# A minibinder against a DUF3304 domain-containing protein

The target was a DUF3304 domain-containing protein from Gammaproteobacteria: MSVWIRNYRITQWICGLLGFALVGCSTAENEMAGGNLTSVNHVDGTAVNWLEVNGYRTVGGGGRACCIVLPIKWRPGLMANIEWEVDPDADVIPPPLGTDEFREFMDKHELNYKRYSTTVEIPEWPGNESCDLAIHFLPCQQVKVTTSCWGVGDPQYPIKEPRHMKEPAVCPK

The starting design was a 64-residue minibinder: MRKRVIVEVDPEDKLRVRDPETDDSYELKYINGKFYAKDDDGDYYKAERVDPDDDDHFYVYLPD

Predicted starting complex, target first:
Amino acid sequence: MSVWIRNYRITQWICGLLGFALVGCSTAENEMAGGNLTSVNHVDGTAVNWLEVNGYRTVGGGGRACCIVLPIKWRPGLMANIEWEVDPDADVIPPPLGTDEFREFMDKHELNYKRYSTTVEIPEWPGNESCDLAIHFLPCQQVKVTTSCWGVGDPQYPIKEPRHMKEPAVCPK
Amino acid sequence: MRKRVIVEVDPEDKLRVRDPETDDSYELKYINGKFYAKDDDGDYYKAERVDPDDDDHFYVYLPD
Repeated sequence: MSVWIRNYRITQWICGLLGFALVGCSTAENEMAGGNLTSVNHVDGTAVNWLEVNGYRTVGGGGRACCIVLPIKWRPGLMANIEWEVDPDADVIPPPLGTDEFREFMDKHELNYKRYSTTVEIPEWPGNESCDLAIHFLPCQQVKVTTSCWGVGDPQYPIKEPRHMKEPAVCPK
Repeated sequence: MRKRVIVEVDPEDKLRVRDPETDDSYELKYINGKFYAKDDDGDYYKAERVDPDDDDHFYVYLPD
């Protein structure tokens, strides 16, 4: 009895390893490709220090980061898990760079940074995608995501909010 | 005199940059609308994008 149970456990372990290997091969069927990630901060007087989308982190400042990994083919329920850090007082002028005063200012200033997270459904894209995944930061920690091939200023761009907005004194719930 | 080096973004940590010539490493920061490179001693240097459409390369301005 115990010998059979031990052999069963060894067999179960081997089968589990083989099953894991087969599942690993199956996950390769979800073809992935690198694409560009960009961001637009609409909230005046603030800066987005960095953002992270599905574990891909990049610096703020609105550049184009290559490469965030996404499925080649879009499917319903594809989500962007977004984390970001905001400097809520980005217009403050620091002391001169290279001074102890600058270092001390930064140590204090960084205490006021805010971190946020949200999950947003990634909109459908065409099969020959070469367009950016664009993260739009809006007042009251709202986030919109686009995969549009249109430029931000184009009338067909799906994000309609003004480029420059003000954080309201009280955010709607 | 300051020297200007080109650093490359680490593909495994996009908030770190490395000088491919010296292997020096910095934390890349975007603070108050400006880029900085922070070394392991906590010193900050001016940084900026080499190309507005390329987040993989930055200039870092180092003292002589």

The site comprised the target's strands around Trp50 and Val59, a glycine-rich loop from Gly60 to Cys66, a second loop from Ala90 to Leu97, and a helix bearing Phe102, Arg103 and Met106. The binder met these mainly with its own strands. Every structure and outcome described here was predicted by computation, and none was measured.

## The loop contacts

Trial 1 put histidine in place of the binder's Asp55, a loop residue that lay against the target's Gly63, Arg64 and Ala65 and shared a backbone hydrogen bond with Arg64. Taken on its own, the change appeared binding-neutral in the prediction. Histidine kept those neighbors and hydrogen-bonded to target Thr58, so neither that bond nor removing the negative charge seemed sufficient. The starting design remained the running best.

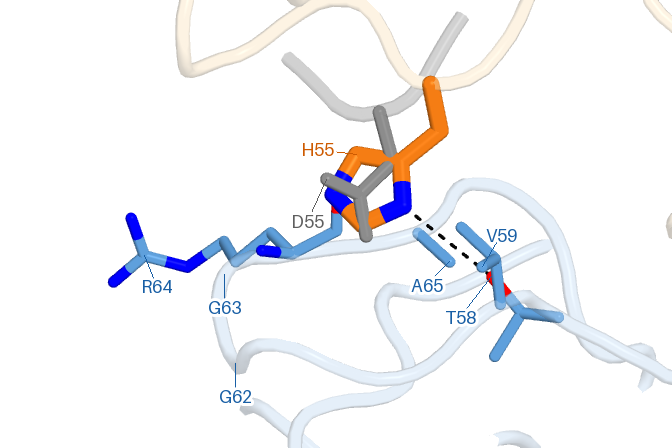
Histidine (orange) in place of Asp55 (gray), with target Thr58, Gly63, Arg64 and Ala65 in blue. These views use one predicted model apiece and draw its polar contacts as dashes; a bond that most other predictions lack is treated as absent in the text.

Trial 2 placed arginine at the binder's Asn32, a loop residue hydrogen-bonded to target His109. The computed verdict was inconsequential, and asparagine stayed. Arginine bonded instead to the backbone of target Ala90 and Val92, perhaps an even trade.

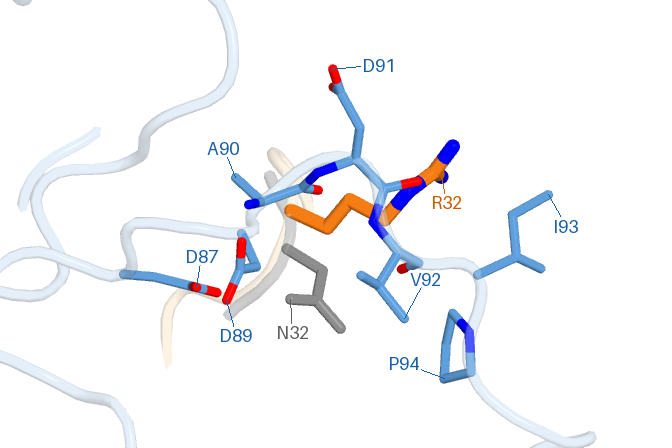
Arginine in place of Asn32, near target Ala90, Asp91 and Val92.

Trial 3 put asparagine in place of the binder's Asp55, beside the target's Gly63 to Ala65. With this change, the binder was predicted to bind far more avidly, and it became the running best. Asn55 hydrogen-bonded to target Thr58 and to the backbone of Val59 and Gly62, while binder Arg49 and Asp53 gained bonds to the same loop. An amide can donate hydrogen bonds to backbone carbonyls, which aspartate cannot. Since histidine had also removed the charge and reached Thr58, the small amide's fit against the backbone was the likelier cause.

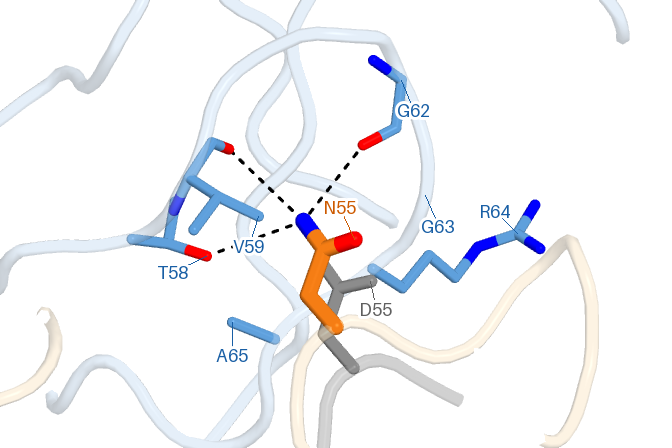
Asparagine in place of Asp55, near target Thr58, Val59, Gly62 and Arg64.

## The face of the target's helix

Trial 4 tried tryptophan in place of Tyr44, a binder strand residue resting on target Phe102, Arg103 and Met106. As a result, predicted affinity was lost, and tyrosine was kept. Tryptophan held Phe102 and Met106 but gave up Arg103, and binder Ile31 parted from target His109. The larger ring may have seated the binder less well along the helix.

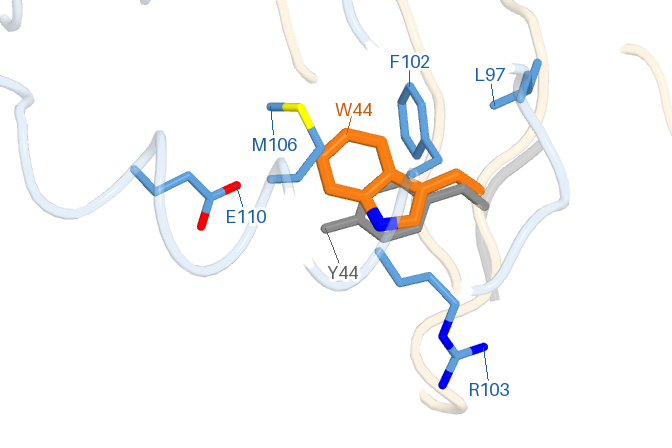
Tryptophan in place of Tyr44, near target Phe102, Arg103 and Met106.

Trial 5 put phenylalanine in place of Ile31, a binder strand residue touching target Phe105, Met106 and His109. In isolation, the change appeared to favor binding in the model, and it joined Asn55 in the running best. The ring retained those contacts and reached target Pro94, plausibly filling more of the nonpolar space between helix and loop.

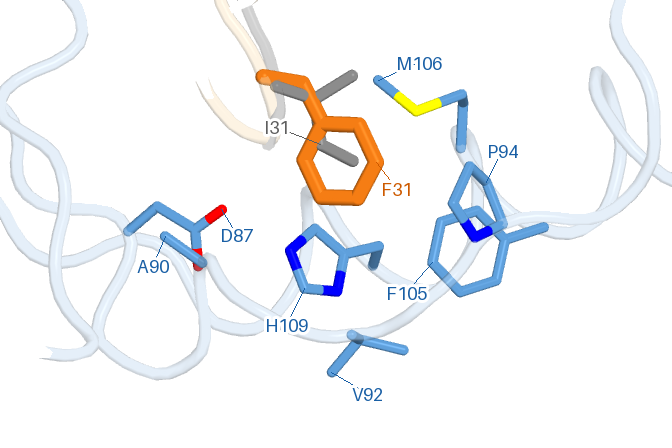
Phenylalanine in place of Ile31, near target Pro94, Phe105, Met106 and His109.

## The target's strands and the adjoining loop

Trial 6 introduced tryptophan in place of Leu15, a binder strand residue then lying against target Trp50 and Arg57. The variant was judged no different in predicted binding, so leucine remained. Tryptophan touched the same partners, suggesting that its extra bulk found little to do.

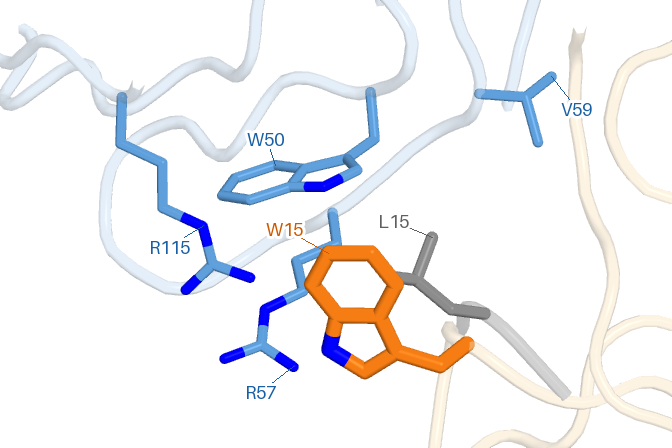
Tryptophan in place of Leu15, near target Trp50, Arg57 and Val59.

Trial 7 put glutamate in place of the binder's Asp56, a loop residue hydrogen-bonded to the backbone of target Cys66. With glutamate, the binder was expected to bind much as before, and the change was dropped. The longer side chain exchanged that bond for contact with target Ala65, apparently of similar worth.

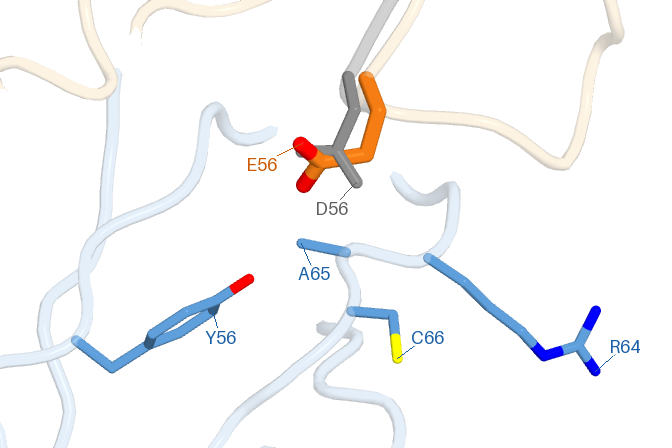
Glutamate in place of Asp56, near target Ala65 and Cys66.

Trial 8 put glycine in place of Asp13, a binder strand residue with no lasting hold on the target. Modelled affinity was gained as a result, and Gly13 entered the running best. Its backbone hydrogen-bonded to target Arg57, binder Leu15 gained contact with target Thr58 and Val59, and binder Asp56 met target Ala65. Meanwhile, binder Lys14 left Arg57, and Asn55 lost its bond to target Thr58. Glycine's conformational freedom may have let the strand settle into a better position.

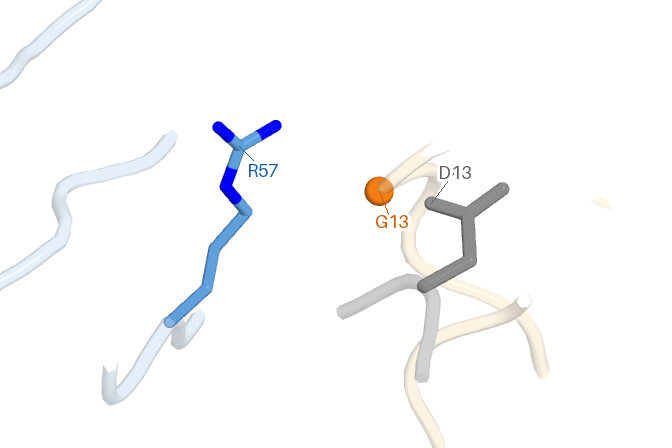
Glycine in place of Asp13, near target Arg57, with the old binder laid onto the new pose.

Trial 9 tried arginine in place of Tyr30, a binder strand residue set against target Ala47 and Gly61. By itself, the change appeared neutral for computed binding and was not kept. Arginine hydrogen-bonded to the backbone of target Val48, Gly60 and Gly61. However, binder Arg49 lost its bond to target Gly60, and binder Leu28 lost target Val59, so gains and losses may have cancelled.

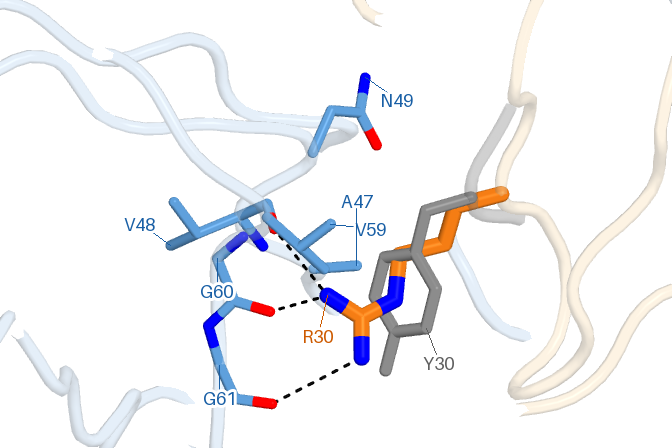
Arginine in place of Tyr30, near target Ala47, Val48, Gly60 and Gly61.

## The rim of the interface

Trial 10 put phenylalanine in place of the binder's Asn32, which by then only grazed target Ala90, Asp91, Val92 and Pro94. The predicted verdict was detrimental, and the running best stood. The ring lay against Ala90 and Asp91, where a wholly nonpolar group may have been poorly suited to an acidic neighbor.

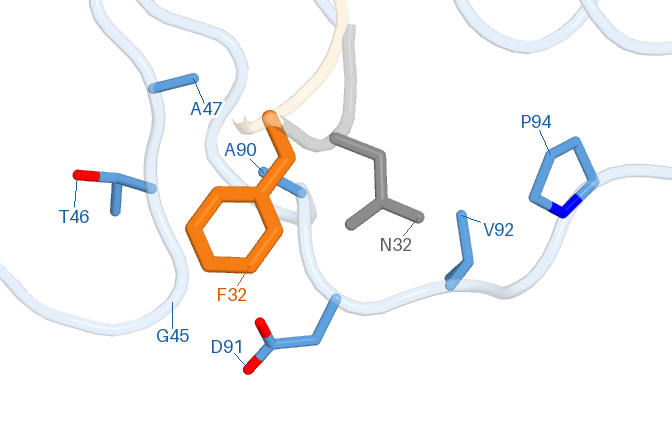
Phenylalanine in place of Asn32, near target Ala90, Asp91 and Pro94.

Trial 11 put leucine in place of Lys46, a binder strand residue that just brushed target Leu97. With leucine, the binder was predicted to hold the target about as before, so lysine stayed. The contact remained glancing, probably too slight to reward a hydrophobic side chain.

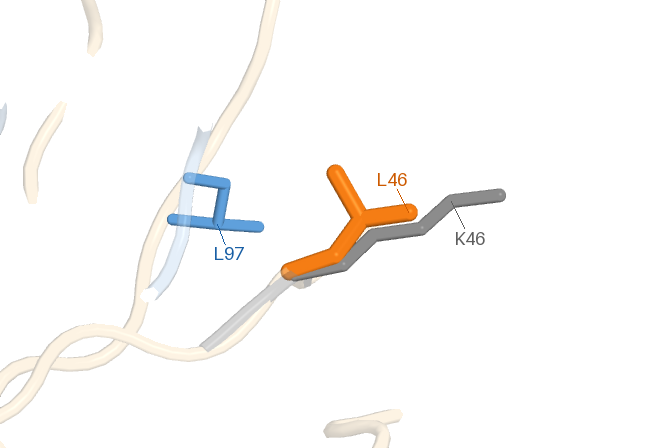
Leucine in place of Lys46, near target Leu97.

Trial 12 introduced glutamate in place of Asp24, a binder strand residue without a consistent target partner. Computed affinity was neither gained nor lost, and aspartate was retained. Glutamate found no partner either, as suited a position away from the contact surface.

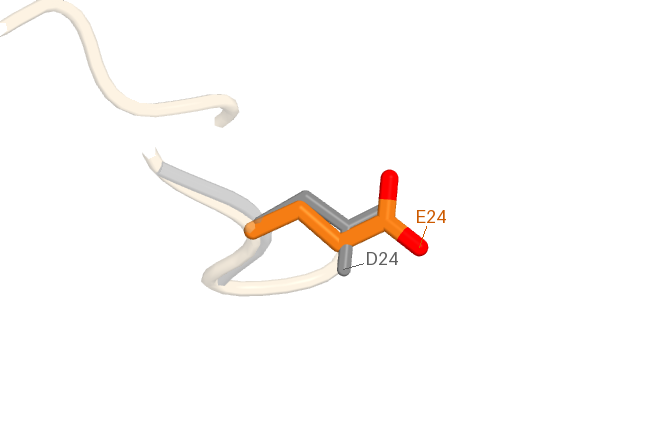
Glutamate in place of Asp24, with no target residue close enough to be drawn.

Trial 13 tried arginine in place of Lys38, a binder strand residue in marginal contact with target Asp107. Taken alone, the change appeared binding-neutral in the model and was set aside. Arginine also only skimmed Asp107, so exchanging one positive group for another seemed to add nothing.

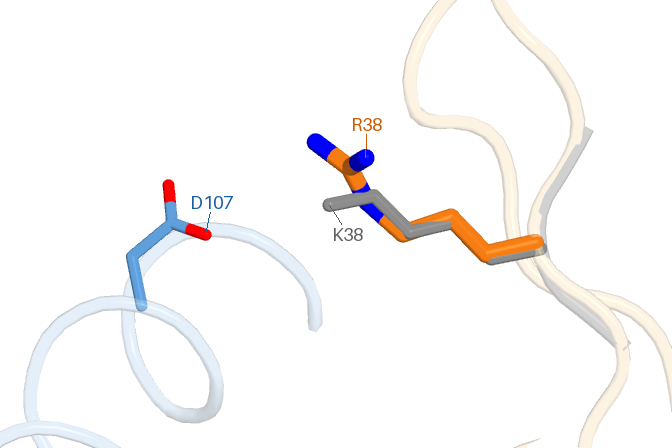
Arginine in place of Lys38, near target Asp107.

## Around the target's Pro94

Trial 14 again put arginine in place of the binder's Asn32, now at the fringe of target Ala90 to Pro94 in a design carrying Gly13, Phe31 and Asn55. The prediction rated it inconsequential, and asparagine remained. Arginine bonded to the backbone of target Asp91 and touched Asp91 and Ile93. Restraining so flexible a side chain may have offset those contacts.

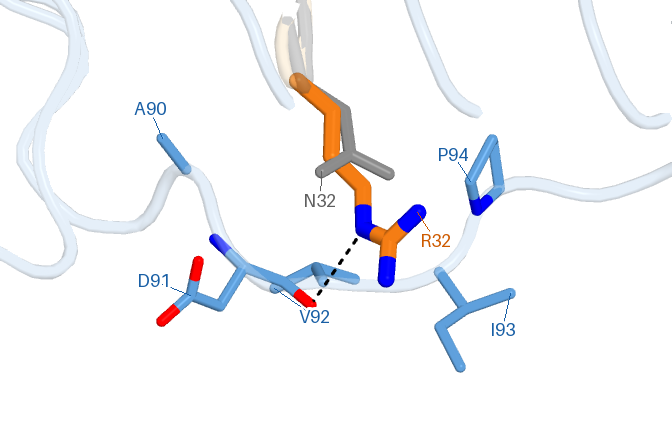
Arginine in place of Asn32, near target Asp91 and Ile93.

Trial 15 put tryptophan in place of the binder's Asn32, lightly touching the same target loop. With tryptophan, the binder was expected to bind about as avidly as before, and the running best was unchanged. The indole rested on target Asp91, Ile93 and Pro94. That broader footing might have repaid a cost that phenylalanine could not, though the contacts did not settle the difference.

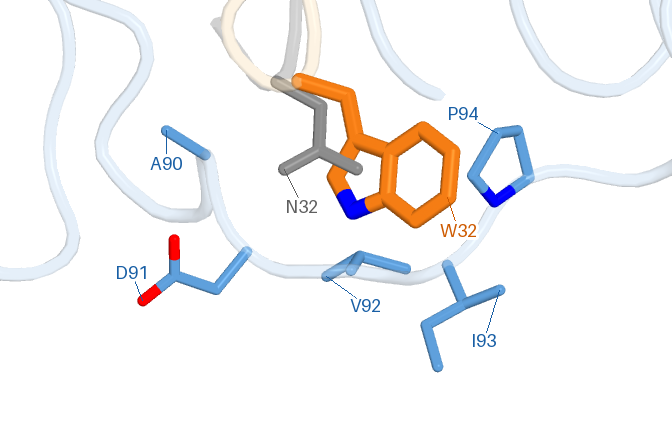
Tryptophan in place of Asn32, near target Asp91, Ile93 and Pro94.

Trial 16 put isoleucine back in place of the binder's Phe31, which sat against target Pro94, Phe105, Met106 and His109. Predicted affinity neither rose nor fell appreciably, and phenylalanine was kept. Isoleucine now reached all those residues, plus target Ala90 and Val92, while several contacts shifted elsewhere. The ring's advantage in trial 5 may therefore have depended on the pose before Gly13 was present.

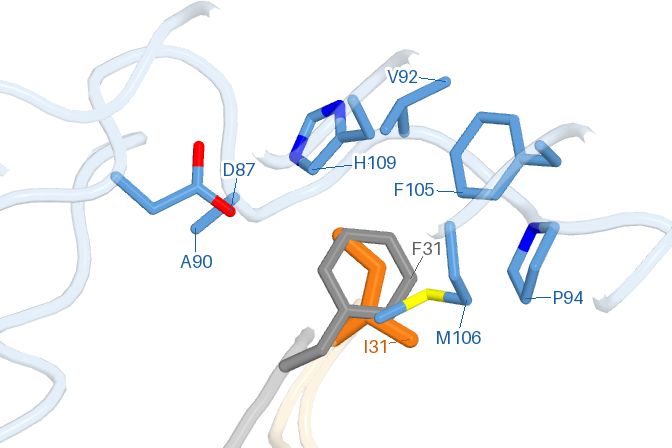
Isoleucine in place of Phe31, near target Ala90, Val92, Pro94 and Met106.

## What the target wanted from a binder

The best design overall came from trial 8 and carried Gly13, Phe31 and Asn55. It ranked far above the start in predicted binding, with a confidently modelled interface.

Its sequence was: MRKRVIVEVDPEGKLRVRDPETDDSYELKYFNGKFYAKDDDGDYYKAERVDPDDNDHFYVYLPD

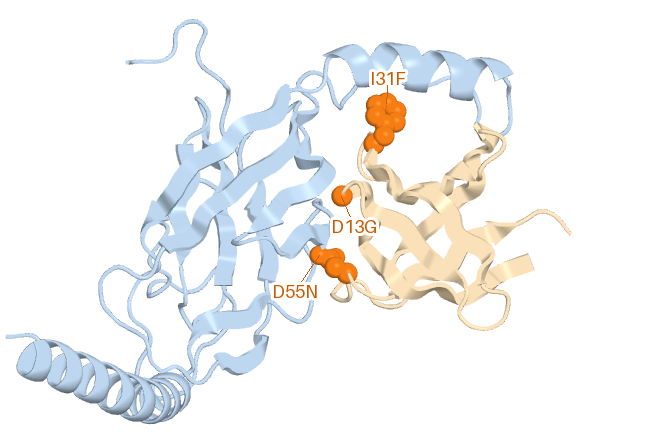
The final complex, with the target pale blue, the binder pale orange and the side chains that differ from the start as orange spheres.

Above all, the predictions favored a small, neutral amide at binder position 55, able to hydrogen-bond to the backbone of the target's glycine-rich loop. Binder Arg49, Asp53 and Asp56 held the same loop. Glycine was favored over aspartate at binder position 13, opposite target Arg57. Position 31 suited a hydrophobic side chain between the target's Pro94 and its helix, with phenylalanine and isoleucine comparable in the final setting.

The rest of the modelled interface relied on binder Leu15, Leu28 and Phe35 around target Val59, and on binder Tyr36 and Tyr44 against target Phe102. Salt bridges joined binder Lys29 to target Glu110 and binder Asp43 to target Arg103, although no trial tested them.

The predictions disfavored tryptophan at binder position 44 and phenylalanine at position 32. They gave no reward for extra bulk at position 15 or for the changes tried along the rim, where new contacts alone did not make a better design.